# Nanobody substitutions against a bacterial Rieske 2Fe-2S domain-containing protein

The target is a bacterial Rieske 2Fe-2S domain-containing protein.

Target sequence: MTEYKKVCPASEIPEGEAVRVEVDGVPVALVRTEGEIYACHDVCTHEEVPLSEGDIEGTTIECWLHGSCFDLLTGQPTSLPATEPVAIYPVKIDGDDVLVAVDDKKG

Starting nanobody, numbered sequentially along the chain: EVQLVESGGGLVQAGGSLRLSCVASGITISDDVMAWYRQPPGNERDWVATIRDDRTRYADSVKGRFTVSRDNAKNTLYLQMNSLEPEDTATYYCWDNPNQIWGQGTLVTVSS

The predicted pose of the binder on its target:
Amino acid sequence: MTEYKKVCPASEIPEGEAVRVEVDGVPVALVRTEGEIYACHDVCTHEEVPLSEGDIEGTTIECWLHGSCFDLLTGQPTSLPATEPVAIYPVKIDGDDVLVAVDDKKG
Amino acid sequence: EVQLVESGGGLVQAGGSLRLSCVASGITISDDVMAWYRQPPGNERDWVATIRDDRTRYADSVKGRFTVSRDNAKNTLYLQMNSLEPEDTATYYCWDNPNQIWGQGTLVTVSS
């Protein structure tokens, strides 16, 4: 069963910006872009630096260290040097609350 | 236990079609980014298709021929493969992105 946790108000995530939160010990980047809020694991798969510190363009987030880009819809890297996808977490908006699920393995 | 179990693979002639299924148990996949990957013999695992809600993305090599979909009531992910080519021969894997869980794979062999 998917377990959503309230993480922050949606109003606190600026358009075109990433905000780092921690959900059950998991670092998560929350990204508002083109009117939608996405959640991804906040560690670049090439280098272990926070993706929340990177630049956002469209549905792509760019790691600041070596410029690896990831598609926020799919987690797929869209530019080298990263070759591994980043985890993309389910997000719900309930009123002004952003909810994220980082562990939905409960049987 | 958590499992993704693929089925529907087999031997098919070039130009044919197959539908792969991936049944999830121990997790609910309806909210997850789900993907198909494939591993051709002797090669690395390649991304094929991803679905998030109603939105889909495809590798260029399969675009227009493959369709990913899911049935949330059955907790099942599908891959419809049309116009199959010998280079589509591979073991196909279902993948649950947020939990980083792989299925065991189903072999597709496309003969000319």

All structures here are predicted, and every effect on binding is computed from those models rather than measured.

## p.Ile27Trp and p.Thr50Ile

The first variant puts p.Ile27Trp in the nanobody's CDR1 and p.Thr50Ile in CDR2, and predicted affinity falls. Both add hydrophobic bulk, but neither this variant nor the starting design docks reliably, so no contact explains the drop. The starting design remains the incumbent, the best so far.

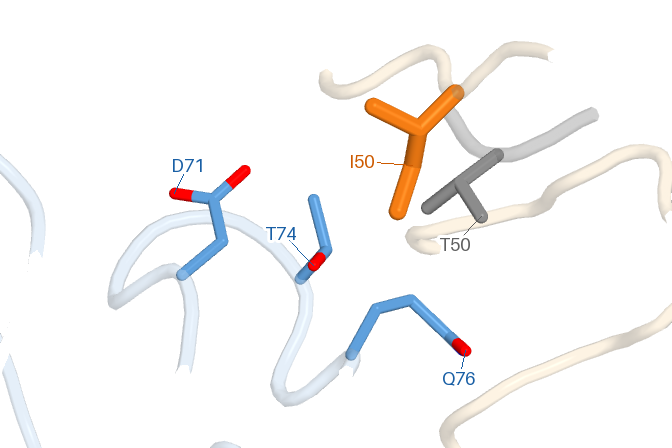
The p.Thr50Ile site near target Asp71, Thr74 and Gln76, with the old side chain gray, the new one orange and target residues blue. Here and below, any dashes link polar atoms that lie close in one sampled model; the text goes by what most predictions agree on, which may be fewer bonds.

## p.Ile27Trp and p.Asn97Ala

With p.Ile27Trp paired instead with p.Asn97Ala in CDR3, computed binding goes down. Alanine removes an amide that can donate and accept hydrogen bonds. The tryptophan is common to both setbacks, but without a dependable pose or a single substitution to compare, I cannot blame it.

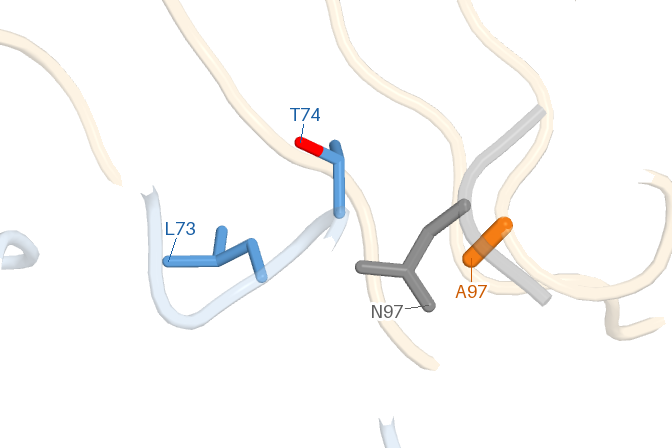
The p.Asn97Ala site with target Leu73 and Thr74, the old binder laid onto the new pose.

## p.Ile27Arg and p.Trp95Arg

Combining p.Ile27Arg in CDR1 with p.Trp95Arg in CDR3 is expected to reduce affinity. Two hydrophobic side chains become long and positively charged. The target is acidic overall, yet the extra charge yields no convincing docking.

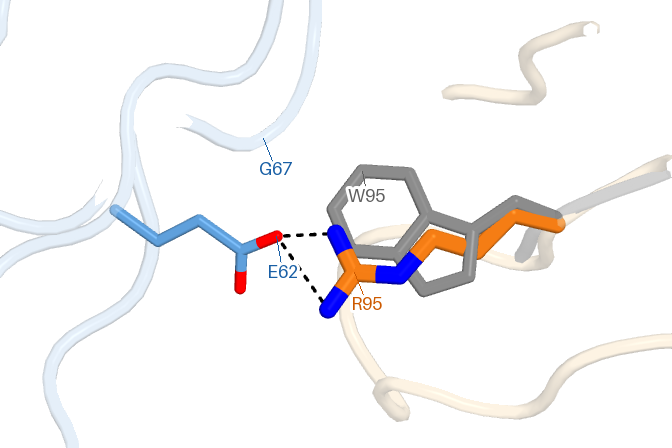
The p.Trp95Arg site with target Glu62 and Gly67, the old binder laid onto the new pose.

## p.Asp32Ser and p.Pro98Gly

Predicted affinity falls with p.Asp32Ser in CDR1 and p.Pro98Gly in CDR3. The first removes a charge, and the second frees a backbone that proline restrains. A looser loop could cost more to order, though the placement is too uncertain to test that idea.

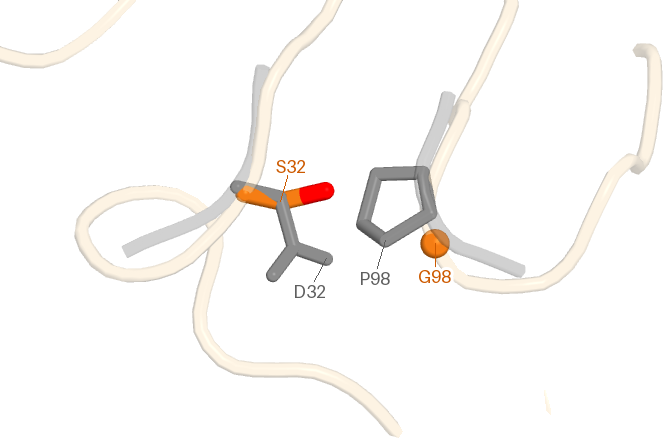
The p.Pro98Gly and p.Asp32Ser sites, the old binder laid onto the new pose, with no target residue close enough to draw.

## p.Asp31Ser and p.Arg57Thr

For p.Asp31Ser in CDR1 with p.Arg57Thr in CDR2, computed binding goes down. Small hydroxyl-bearing side chains replace charged ones, and the nanobody still finds no well-defined place on the target.

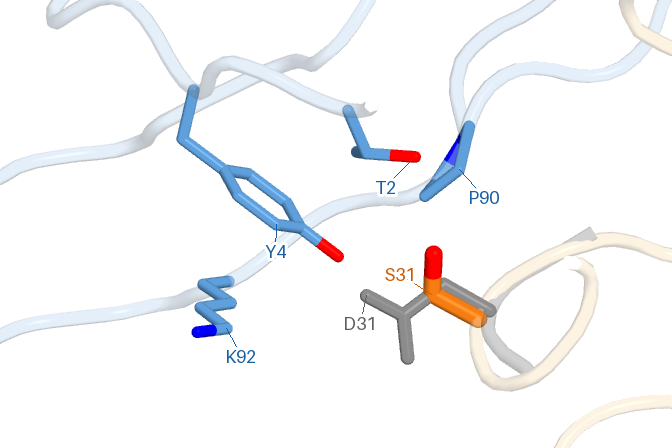
The p.Asp31Ser site with target Thr2, Tyr4, Pro90 and Lys92.

## p.Ile27Val and p.Asp32Glu

The CDR1 pair p.Ile27Val and p.Asp32Glu is expected to reduce affinity. Both are conservative, one trimming a carbon and the other adding one. The complex stays ill-defined, leaving no contacts to interpret, and the starting design is still the incumbent.

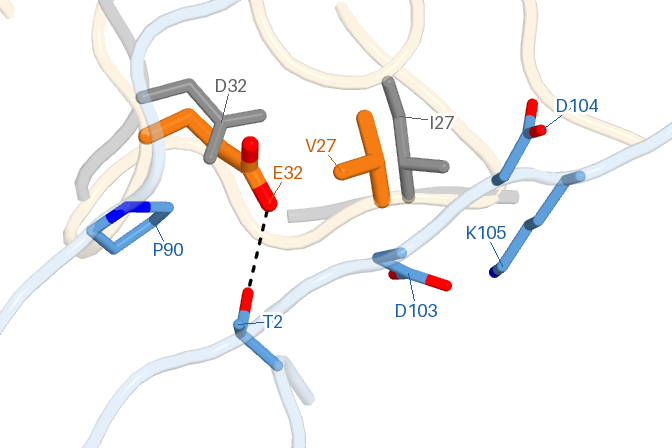
The p.Asp32Glu and p.Ile27Val sites with target Thr2, Pro90, Asp103, Asp104 and Lys105.

## p.Asp31Ile and p.Arg57Ile

With p.Asp31Ile in CDR1 and p.Arg57Ile in CDR2, predicted affinity rises. A credible pose now appears. Binder Ile31 rests against target Thr2, Tyr4 and Pro90, while binder Ile57 meets target Leu73 and Thr74.

Both patches offer nonpolar surface, which isoleucine can cover without the cost of stripping water from a charge. Serine and threonine at these same positions did not help, so I infer that adding hydrophobic surface matters beyond removing the charges. The two isoleucines cannot be credited separately, and both go forward in the new incumbent.

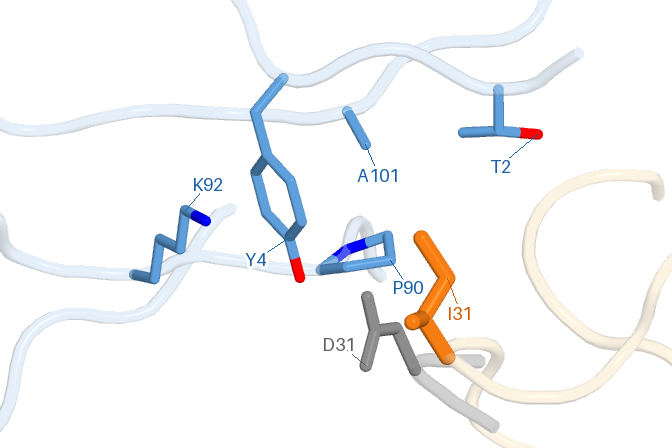
The p.Asp31Ile site with target Thr2, Tyr4, Pro90, Lys92 and Ala101.

## p.Asn99Phe and p.Ile101Leu

Introducing p.Asn99Phe and p.Ile101Leu into CDR3 sends computed binding sharply down. In the incumbent, binder Asn99 only grazes target Asp103, and binder Ile101 just reaches target Lys105. The variant loses its defined pose. Such light contacts hardly explain so large a loss, though a bulky ring or altered branching might disturb the loop.

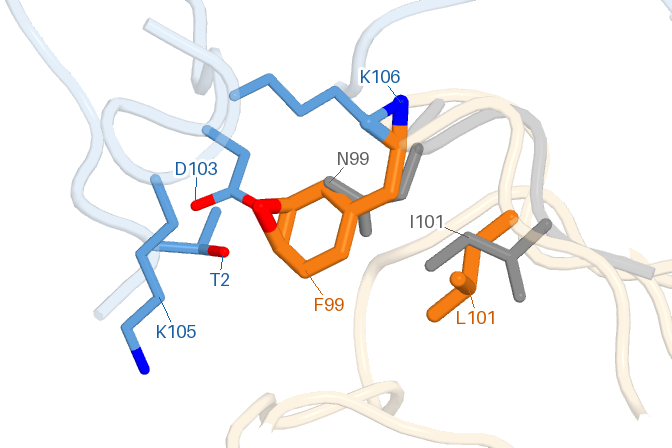
The p.Asn99Phe and p.Ile101Leu sites with target Thr2, Asp103, Lys105 and Lys106.

## p.Asn97Gln and p.Ile101Leu

Predicted affinity falls steeply when p.Asn97Gln accompanies p.Ile101Leu in CDR3. The incumbent's Asn97 hydrogen-bonds to the backbone of target Val86 and Ile88 and lies against Ala87 and Ile88. Glutamine keeps the amide but carries it farther out, which may spoil that geometry. No reliable pose survives, although the leucine, shared with the previous variant, could also be responsible.

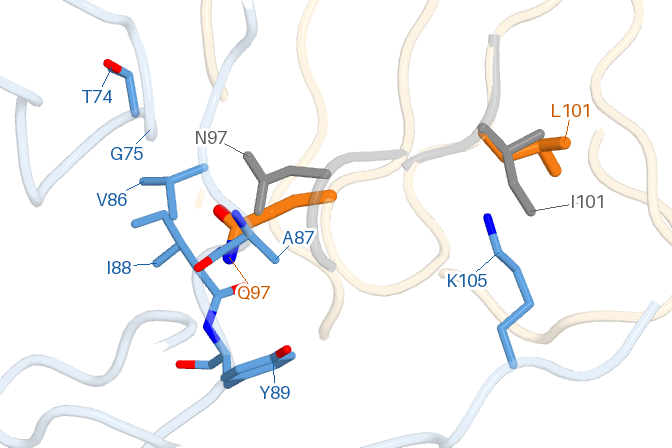
The p.Asn97Gln and p.Ile101Leu sites with target Val86, Ala87, Ile88 and Lys105, the variant laid onto the earlier design's pose.

## p.Ile57Lys and p.Asn97His

Together, p.Ile57Lys in CDR2 and p.Asn97His in CDR3 are expected to reduce affinity greatly. Lysine returns a positive charge to the position that covers target Leu73 and Thr74. Histidine puts a rigid ring where the binder's small amide reaches the target backbone. Either could account for the docking becoming uncertain.

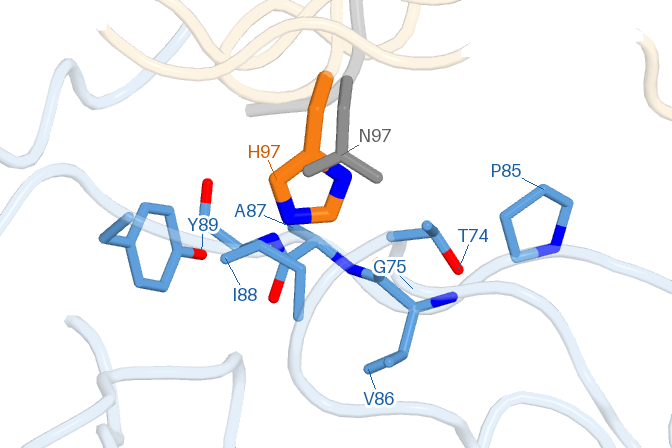
The p.Asn97His site with target residues including Val86, Ala87 and Ile88, the variant laid onto the earlier design's pose.

## p.Asp32Pro and p.Thr50Asp

Computed binding drops a long way with p.Asp32Pro in CDR1 and p.Thr50Asp in CDR2. The incumbent's Asp32 merely brushes target Pro90, and its Thr50 sits against target Thr74. Proline may bend CDR1 unfavorably, while aspartate swaps threonine's methyl and hydroxyl for a charge that is costly to bury. The variant no longer settles on the site.

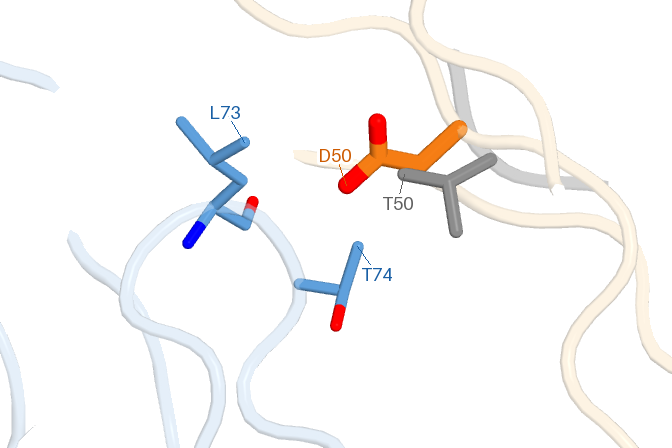
The p.Thr50Asp site with target Leu73 and Thr74.

## p.Ile31Asp and p.Gln100Lys

Reverting CDR1 with p.Ile31Asp while adding p.Gln100Lys in CDR3 makes predicted affinity fall markedly. Aspartate replaces the isoleucine that covers target Thr2, Tyr4 and Pro90, and lysine brings charge where binder Gln100 leans on target Ala87. The pose becomes unreliable. That fits a useful role for binder Ile31, but the lysine prevents a clean test.

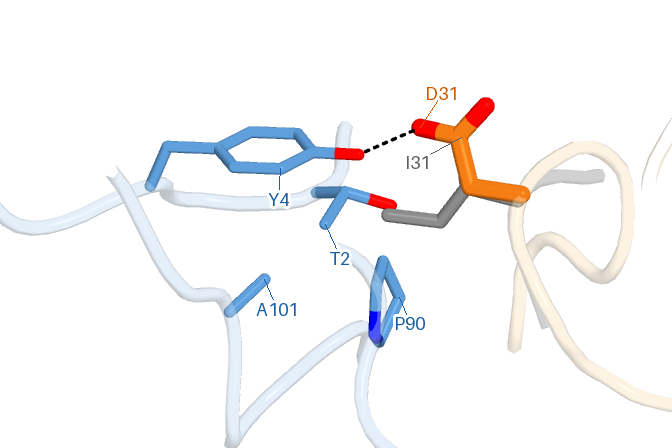
The p.Ile31Asp site with target Thr2, Tyr4, Pro90 and Ala101.

## p.Thr28Tyr and p.Thr50Asn

A large reduction in affinity is expected from p.Thr28Tyr in CDR1 with p.Thr50Asn in CDR2. Binder Thr28 has no consistent partner in the incumbent, whereas binder Thr50 touches target Thr74, and the variant has no trustworthy pose. Asparagine is neutral, so if position 50 is responsible both here and with aspartate, threonine's shape may matter more than charge.

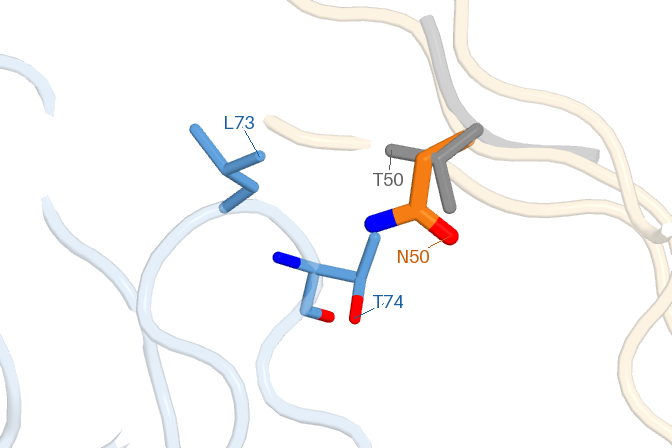
The p.Thr50Asn site with target Leu73 and Thr74, the variant laid onto the earlier design's pose.

## p.Ile31Phe and p.Asp32Tyr

With the neighboring CDR1 substitutions p.Ile31Phe and p.Asp32Tyr, computed binding goes far down. In the incumbent both positions face target Pro90, with Ile31 making the fuller contact. Aromatic rings often stack well on proline, but two side by side may crowd this spot. The model gives no clear docking from which to tell.

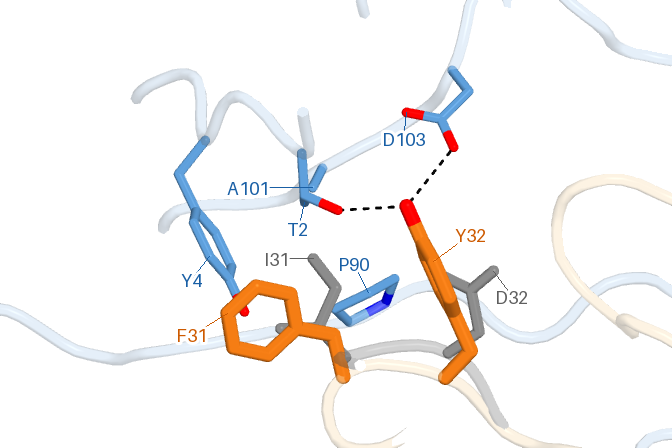
The p.Ile31Phe and p.Asp32Tyr sites with target Thr2, Tyr4, Pro90, Ala101 and Asp103.

## p.Asp32Phe and p.Asn99Pro

Pairing p.Asp32Phe in CDR1 with p.Asn99Pro in CDR3 makes predicted affinity rise substantially. Where binder Asp32 only skimmed target Pro90, Phe32 lies across Ile88, Tyr89 and Pro90, a hydrophobic stretch well suited to a phenyl ring. Binder Pro99 nestles against target Asp103 and Lys105, where asparagine made only glancing contact with Asp103. Next to binder Pro98, it may also stiffen CDR3.

The pose shifts as well. Binder Ile27 now meets target Lys105, binder Ser30 hydrogen-bonds to target Asp104, and framework Tyr37 reaches target Pro85. Binder Ile31 gives up its packing on target Thr2, Tyr4 and Pro90, so Phe32 seems to take over as the hydrophobic anchor of CDR1.

The earlier Tyr32 came with Phe31 and without Pro99, so its poor showing cannot be pinned on the hydroxyl. Nor can the present gain be divided between the two substitutions. Both are kept, and this variant becomes the incumbent.

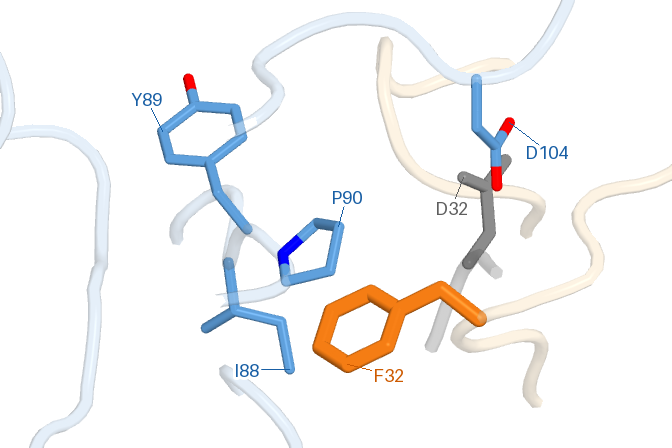
The p.Asp32Phe site with target Ile88, Tyr89, Pro90 and Asp104.

## p.Pro99Tyr and p.Ile101Trp

The CDR3 substitutions p.Pro99Tyr and p.Ile101Trp are expected to reduce affinity severely. The incumbent's Pro99 fits against target Asp103 and Lys105, and its Ile101 also touches Lys105. With the large rings in place, the defined pose disappears. As with Phe99 earlier, bulk may be unwelcome here, and losing proline's restraint could add to the cost. The incumbent stands.

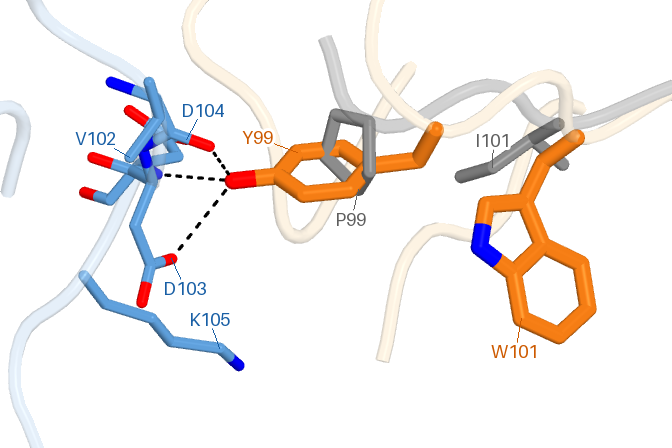
The p.Pro99Tyr and p.Ile101Trp sites with target Val102, Asp103, Asp104 and Lys105.

## The best design and what the target wants

The best design carries p.Asp31Ile, p.Asp32Phe, p.Arg57Ile and p.Asn99Pro. Its predicted affinity is far above that of the starting design, and its interface is modelled with confidence.

Best design: EVQLVESGGGLVQAGGSLRLSCVASGITISIFVMAWYRQPPGNERDWVATIRDDRTIYADSVKGRFTVSRDNAKNTLYLQMNSLEPEDTATYYCWDNPPQIWGQGTLVTVSS

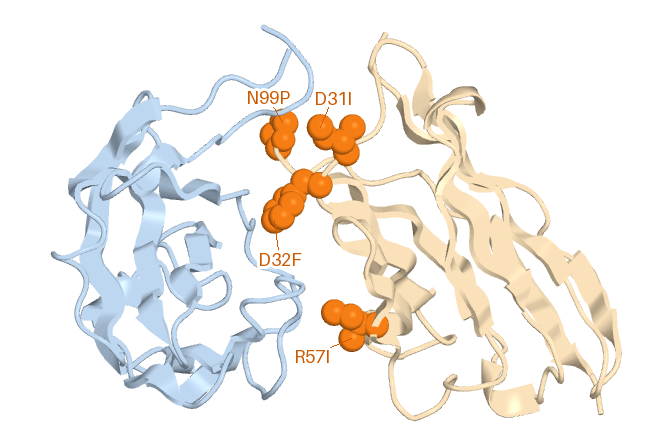
The whole final complex, with the target pale blue, the binder pale orange and side chains that differ from the start as orange spheres.

The predictions favor nonpolar cover for two target patches. Ile88, Tyr89 and Pro90 take the ring of binder Phe32, with binder Val33 also on Ile88. Leu73 takes binder Ile57, and neighboring Thr74 takes the compact Thr50. Framework and nearby residues widen the footprint: binder Tyr37, Trp95 and Trp102 gather on target Pro85, Trp47 meets target Gln76, and Glu44 meets target Thr83.

Polar groups are favored where they have definite partners. Binder Asn97 hydrogen-bonds to the backbone of target Ile88, and binder Arg52 to that of Leu72 and Leu73. Target Asp104 hydrogen-bonds with binder Ser30 and the backbones of Ile31 and Pro98. Target Lys105 forms a salt bridge with binder Asp96 and is flanked by the aliphatic Ile27, Pro99 and Ile101. The rigid binder Pro98 links the regions, touching target Tyr89, Pro90, Val102 and Asp104.

The models argue against charge at binder positions 31, 32 and 57, replacing Thr50 or Asn97, large aromatics at 99, altering Ile101, and adjacent rings at 31 and 32. Since every variant changes two residues, these preferences remain inferences about each position.